The target was an HPr family phosphocarrier protein from Nocardioides.

Target sequence: MTPKRSALGEPEPEPDEPGPSDQGGSASPTHASVTLTLINPTGLHARPAAQLATALGQLDAEVVVAANGRTADGASSLELLTLGTEQGSEITVSASGPDAQRAVDTARTLVEDGFGELEQDQPAT

Starting nanobody (the binder), numbered sequentially along the chain: QVQLVQSGGGLVQAGGSLRLSCAASVRLSRLYFVGWYRQAPGKQRELVADINLDDKTYYADSGKGRFTISRDNAKNTVYLQMNRLKPEDTAVYYCHALIRDPNAEWAWGQGTQVTVSS

Structure prediction before any mutation:
């Protein structure tokens, strides 16, 4: 049995609304926010800023990172550098869009790992 | 540099099961998380599930309770077990990972077609 891979008929999207994430249901998780403390030695310097921007830029969400009274587009490493953060700085990550919760979870994961700057991990090769 | 090689997938009848595999060319500890997106024709890409460095898992509501993600560190492989499949699960499933290195790049698998007939 070989599945047909050409553009086969797709099911029509049908608004079947038992009340989950629709406008008539509970509040949509299209907005999420988290405040994190940077634990890595360099804060959001070149490599951490690039890591964060790369990860966030692939998600379907608009992300704003705030620190030190400034804001930055979370998908822009250049803007993230302008926040002037260091180890111990607080940042607030605010996201909106279909991937909003995923964006905050991604940011939390990178921050908690210290952007790979903590000397706990060596490649096994 | 990092390659994600997908396997599994195919045609299955509604109510059936499939297991997708994603084998990484590096140790899984080199990846912040590994998971799957899926994309049906004419639809936006949808995150399905992932698993991070601490073995914490995420499941989208569309598959919660039916899908299970797991990892085998010895084989550098992550698995997505999909049970009680529905025609709405028909899509191309893409393994993806965020690489834990200075370049912070994403890696993507080649895609695996899953087709669930009614």
């Amino acid at each position: 049995m070989t599945p047909k891979r050409s553009a086969l008929g797709e099911p029509e999207p049908e608004p079947d609304e038992p009340g989950p994430s629709d406008q008539g249901g509970s509040a949509s998780p299209t907005h999420a926010s988290v405040t994190l403390t940077l634990i890595n030695p360099t804060g959001l310097h070149a490599r951490p800023a690039a890591q964060l921007a790369t990860a966030l830029g692939q998600l379907d969400a608009e992300v704003v990172v705030a620190a030190n009274g400034r804001t930055a587009d979370g998908a822009s490493s250049l803007e993230l550098l302008t926040l002037g953060t260091e180890q111990g700085s607080e940042i607030t990550v605010s996201a909106s869009g279909p991937d909003a919760q995923r964006a905050v979870d991604t940011a939390r994961t990178l921050v908690e790992d210290g952007f790979g700057e903590l000397e706990q991990d060596q490649p096994a090769t | 540099q990092v390659q994600l090689v997908q396997s599994g997938g195919g045609l299955v009848q509604a109510g059936g099961s499939l297991r997708l595999s994603c084998a990484a060319s590096v140790r899984l500890s080199r990846l912040y998380f590994v998971g799957w997106y899926r994309q049906a024709p004419g639809k936006q890409r949808e995150l399905v599930a992932d698993i991070n460095l601490d073995d914490k898992t995420y499941y989208a509501d569309s598959g919660k309770g039916r899908f299970t993600i797991s990892r085998d560190n010895a084989k550098n492989t992550v698995y997505l077990q999909m049970n009680r499949l529905k025609p709405e699960d028909t899509a191309v499933y893409y393994c993806h990972a965020l690489i834990r290195d200075p370049n912070a790049e994403w890696a993507w698998g080649q895609g695996t077609q899953v087709t669930v007939s009614s």

All structures and outcomes below were predicted by computer, and no binding was measured.

## Round 1

Y32Q (CDR1) and N52S (CDR2) altered a starting binder with no reliable placement on the target, so neither original residue had assignable contacts. Predicted binding was weaker, and both mutations were dropped. The placement remained uncertain, leaving no structural explanation.

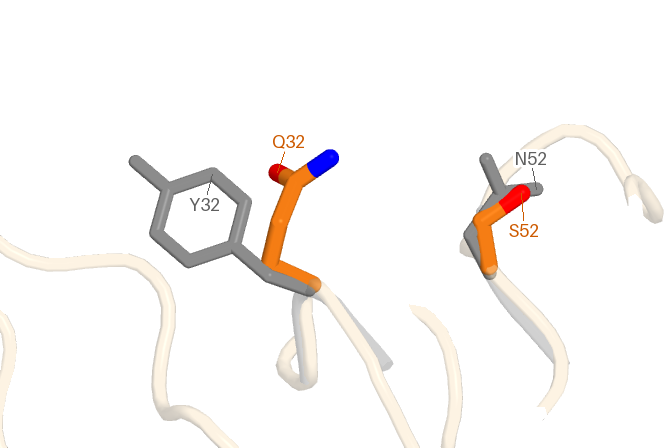
Y32Q and N52S, with the old binder overlaid on the new pose, old side chains gray and new ones orange; target residues, blue in close-ups, are too distant to draw. In every panel, a dashed line is a polar contact in that particular model; some don't hold up in repeat predictions, and the text doesn't count them.

## Round 2

W106R replaced a CDR3 tryptophan, whose partners were likewise unknown, with a positively charged arginine. The variant was predicted to bind worse and was set aside. Again, no dependable pose emerged to show why.

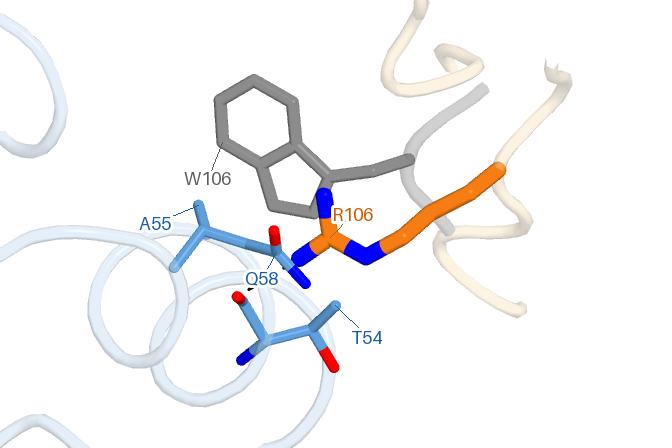
W106R with target Thr54, Ala55 and Gln58.

## Round 3

D54Y (CDR2) and E105D (CDR3) changed two acidic binder residues without established contacts. Predicted binding was stronger, and both were kept. A credible pose appeared, with binder Tyr54 grazing target Glu112 and Asp113, and binder Asp105 grazing target Thr54 and Gln58. Removing a negative charge near two target acids may have helped, although neither mutation was tested alone.

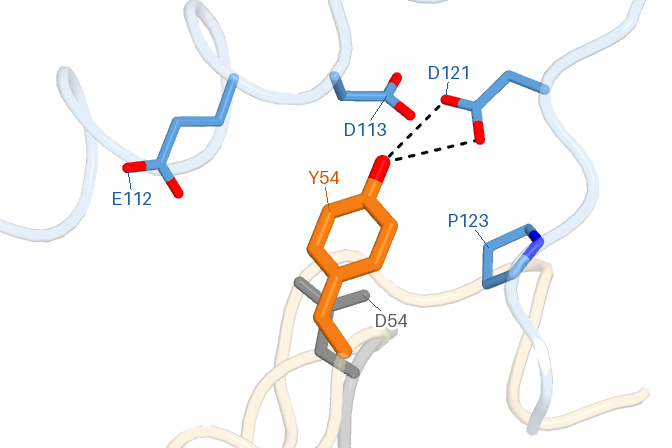
D54Y with target Glu112, Asp113, Asp121 and Pro123.

## Round 4

F33M and V34M changed neighboring CDR1 residues. Phe33 had rested against target Arg102, Thr106 and Thr109, while Val34 had no consistent partner. The pair was predicted to bind better and was carried forward.

Met33 lay against target Arg102, Asp105 and Thr106, and Met34 just reached Arg102. Binder Leu47 and Asp50 gained packing with target Gln101 and Asp105, respectively, and binder Lys56 formed a salt bridge with target Glu112. Binder Tyr37 lost its hydrogen bond to target Arg102. A flexible methionine at position 33 may have fitted this helix better than a rigid ring, but its contribution was not isolated here.

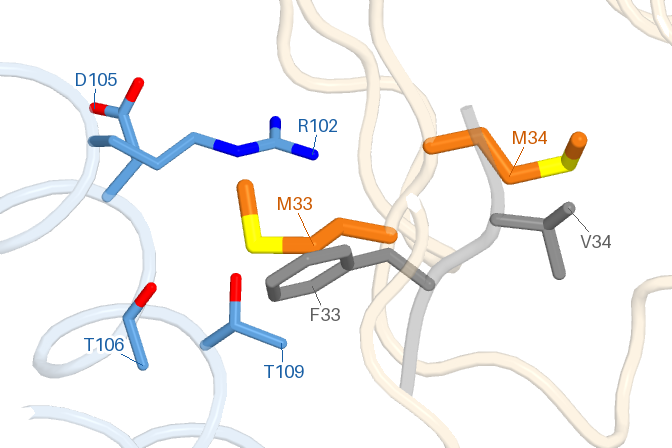
F33M and V34M with target Arg102, Asp105, Thr106 and Thr109.

## Round 5

L31I exchanged a CDR1 leucine that made no lasting target contact for its isomer. Predicted binding became much stronger, and the mutation was retained.

Ile31 had no steady partner either, but the pose shifted. Binder Tyr37 recovered its hydrogen bond to target Arg102, while binder Tyr32, Met33 and Arg45 lost their respective interactions with target Gln51, Arg102 and Asp99. These contacts did not explain the gain; isoleucine's branching near the backbone may have reshaped the loop.

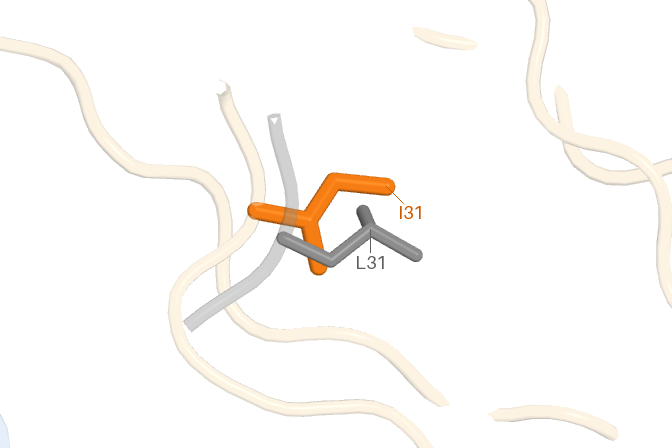
L31I, with no target residue near enough to draw.

## Round 6

P102A replaced a CDR3 proline whose backbone hydrogen-bonded to target Gln51. This design was predicted to bind better and became the best design so far. Ala102 kept the same bond, so any benefit may have come from freeing the backbone from proline's ring.

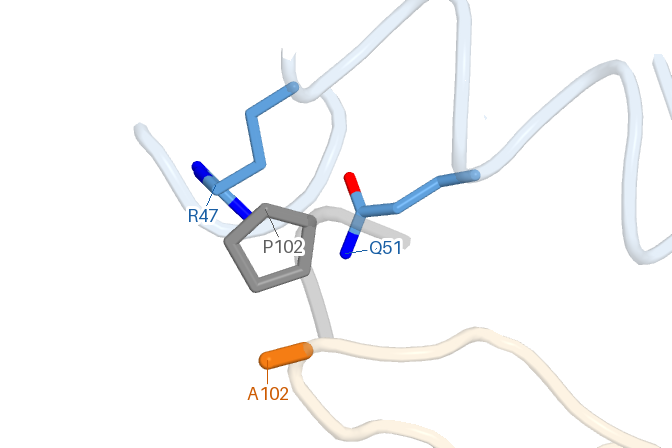
P102A with target Arg47 and Gln51.

## Round 7

L53I altered a CDR2 leucine that brushed target Thr109 and Asp113. Predicted binding was essentially unchanged, and leucine stayed. Ile53 brushed only Thr109, suggesting that this peripheral position tolerated either shape.

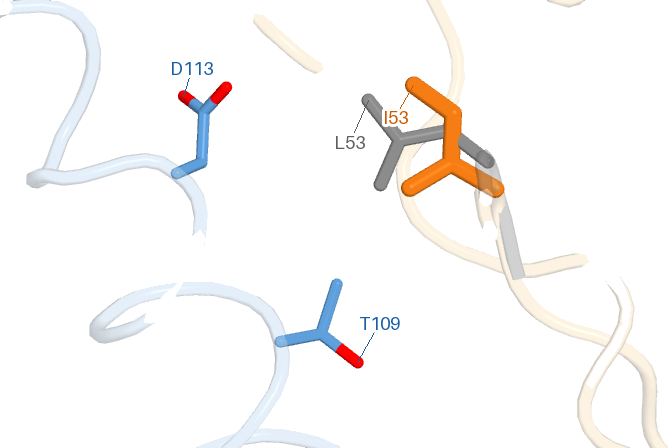
L53I with target Thr109 and Asp113.

## Round 8

M33F restored the original CDR1 phenylalanine in place of a methionine nestled against target Asp105 and Thr106. The reversion was predicted to bind much worse and was rejected.

Phe33 met target Thr106 and Thr109 in a shifted pose. Binder Tyr37 lost its hydrogen bond and packing with target Asp99, and binder Tyr58 lost its packing with target Gln101. The ring probably could not fit without displacing other parts of the interface.

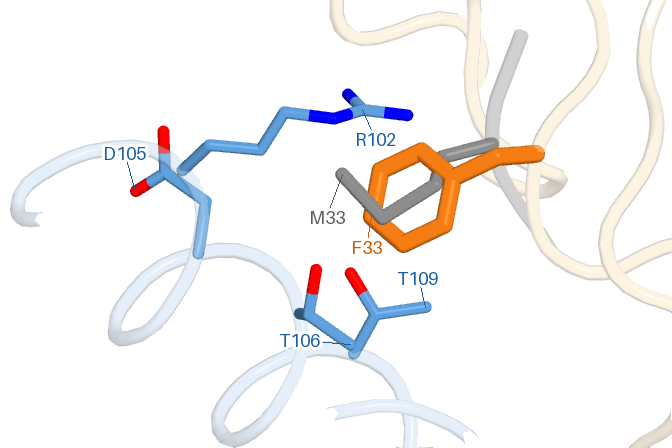
M33F with target Arg102, Asp105, Thr106 and Thr109.

## Round 9

G35L added a bulky side chain to a CDR1 glycine that lay just within reach of target Arg102. Predicted binding was far weaker, so glycine remained.

Leu35 itself only skimmed that arginine. However, binder Tyr37 lost its hydrogen bond to target Arg102 and its packing with both Arg102 and Asp99, while binder Asp50 came near the like-charged target Asp105. Leucine likely took up space needed around the arginine.

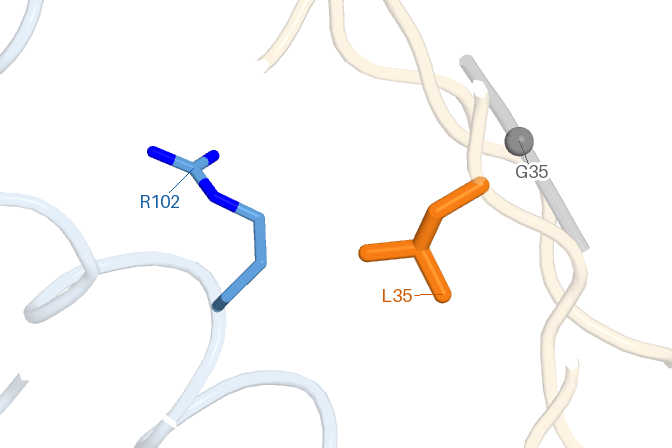
G35L with target Arg102.

## Round 10

M33A (CDR1) and D105E (CDR3) came together. Binder Met33 had contacted target Asp105 and Thr106, and binder Asp105 had hydrogen-bonded to target Gln58. The combination was predicted to bind far worse and was discarded.

The binder adopted a different pose, with Ala33 against target Leu78 and Glu105 lacking a stable partner. Alanine may have been too small or glutamate too long to hold the earlier arrangement; their effects could not be separated.

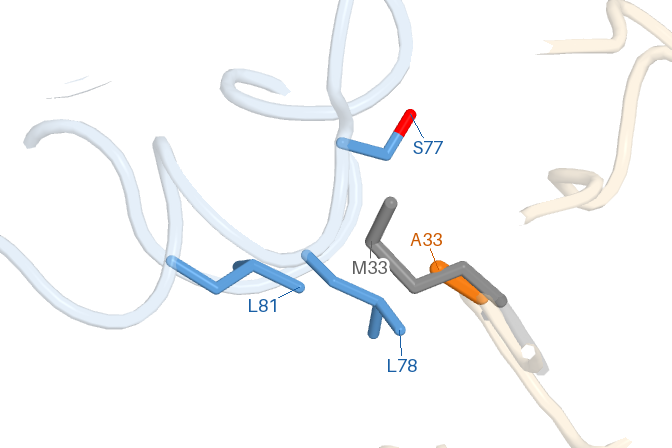
M33A with target Ser77, Leu78 and Leu81, the old binder overlaid on the new pose.

## Round 11

Y58A removed a CDR2 aromatic ring that leaned on target Gln101. Weaker binding was predicted, and tyrosine was kept. The pose shifted and Ala58 made only marginal contact with target Asp105, suggesting that the ring had helped seat the binder.

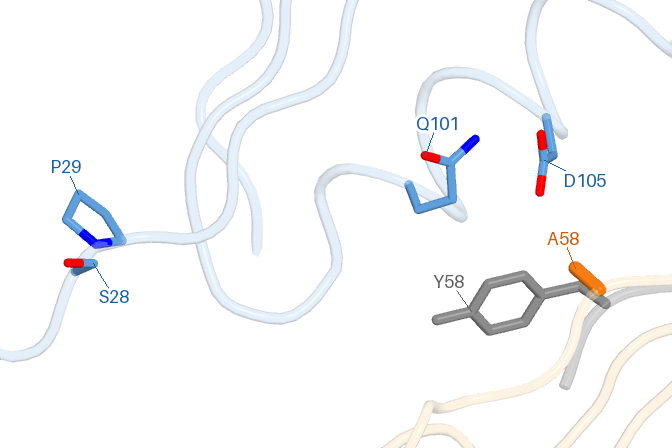
Y58A with target Ser28, Pro29, Gln101 and Asp105.

## Round 12

L53S and Y58W changed two CDR2 residues: Leu53, lightly touching target Thr109 and Asp113, and Tyr58, lying against target Gln101. Predicted binding was much weaker, and neither was adopted.

Trp58 still met Gln101, but Ser53 had no persistent contact, and binder Tyr54 lost its hydrogen bond to the backbone of target Asp113. Either the small polar serine or the larger ring could have disturbed the loop.

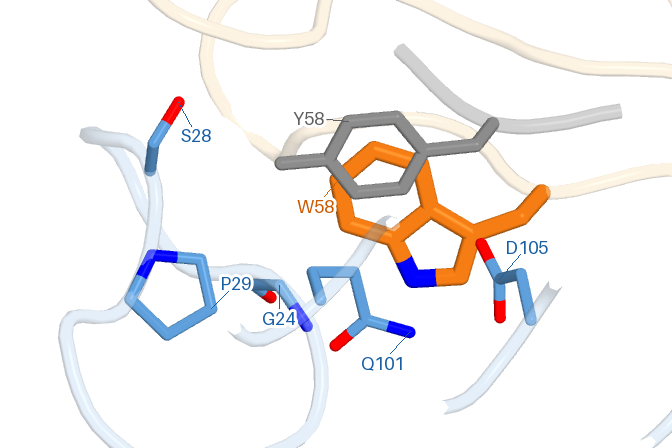
Y58W with target Gly24, Ser28, Pro29, Gln101 and Asp105.

## Round 13

D101Y replaced a CDR3 aspartate whose backbone hydrogen-bonded to target Gln51. The mutant was predicted to bind worse and was not kept. Tyr101 only grazed Gln51, and binder Ala102 also lost its backbone bond to that residue. Aspartate may have supported the loop shape that presented both backbone groups.

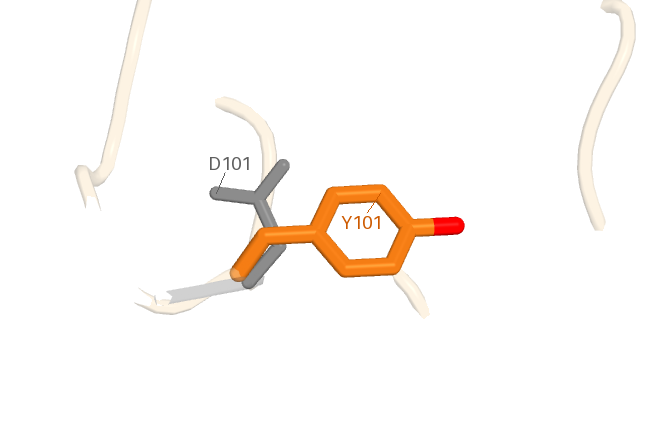
D101Y, with no target residue near enough to draw.

## Round 14

M33F (CDR1) and A102P (CDR3) reinstated two starting residues. Met33 had sat against target Asp105 and Thr106, and the Ala102 backbone had bonded to target Gln51. Against the best design so far, predicted binding was far weaker, and both were dropped.

Phe33 contacted target Arg102, Asp105, Thr106 and Thr109, but the pose shifted and binder Tyr37 lost its hydrogen bonds to target Asp99 and Arg102. Pro102 merely brushed target Arg47 and Gln51. Broader contact at position 33 did not compensate, consistent with round 8, though proline may also have contributed.

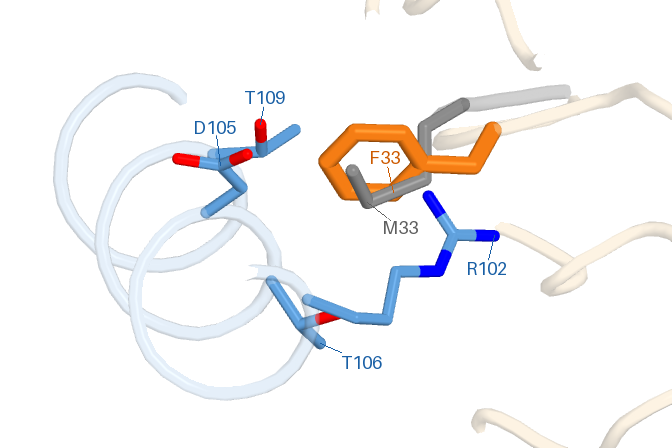
M33F with target Arg102, Asp105, Thr106 and Thr109.

## Round 15

Y54A (CDR2) and H96Y (CDR3) altered two hydrogen-bonding residues. Tyr54 had rested on target Glu112 and bonded to the backbones of Glu112 and Asp113. His96 had bonded to target Arg102 through its backbone and side chain. The design was predicted to bind much worse and was rejected. No reliable pose remained, plausibly because two anchors were disturbed at once.

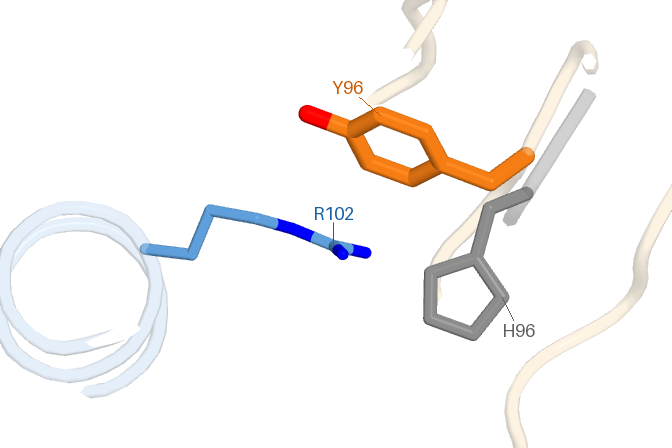
H96Y with target Arg102.

## Best design and target preferences

The round 6 design was the best overall, carrying L31I, F33M, V34M, D54Y, P102A and E105D. Its modelled interface was confident, and it was predicted to bind far better than the start.

Final sequence: QVQLVQSGGGLVQAGGSLRLSCAASVRLSRIYMMGWYRQAPGKQRELVADINLYDKTYYADSGKGRFTISRDNAKNTVYLQMNRLKPEDTAVYYCHALIRDANADWAWGQGTQVTVSS

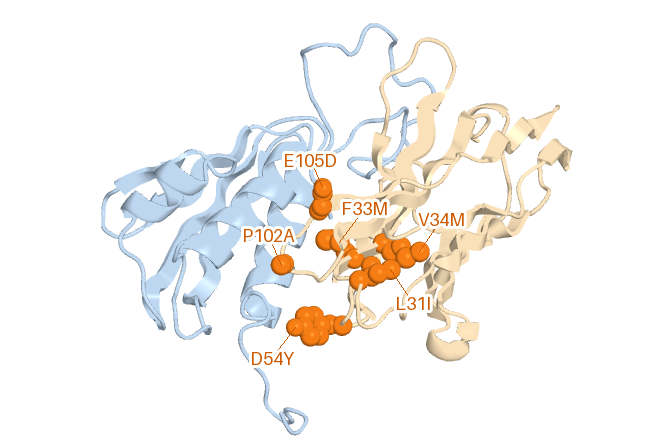
The final complex, with the target pale blue, the binder pale orange and side chains differing from the start as orange spheres.

The predictions favored surrounding target Arg102 with a salt bridge from binder Asp50, hydrogen bonds from Tyr37 and His96, and packing from Leu47 and Trp106. Target Asp99, Glu112 and Asp113 paired with positively charged binder Arg45, Lys56 and Arg100, respectively. Binder tyrosines at 32, 54 and 58 lay along the same target helix, while CDR3 engaged target Gln51 through its backbone and Gln58 through Asp105 and Trp106. Many of these contacts were never tested individually.

Single mutations favored a binder with isoleucine at 31, flexible methionine at 33, glycine at 35, leucine or isoleucine at 53, tyrosine at 58, aspartate at 101 and alanine at 102. The predictions argued against phenylalanine at 33, added bulk at 35, removing the ring at 58, tyrosine at 101, proline at 102 and arginine at 106.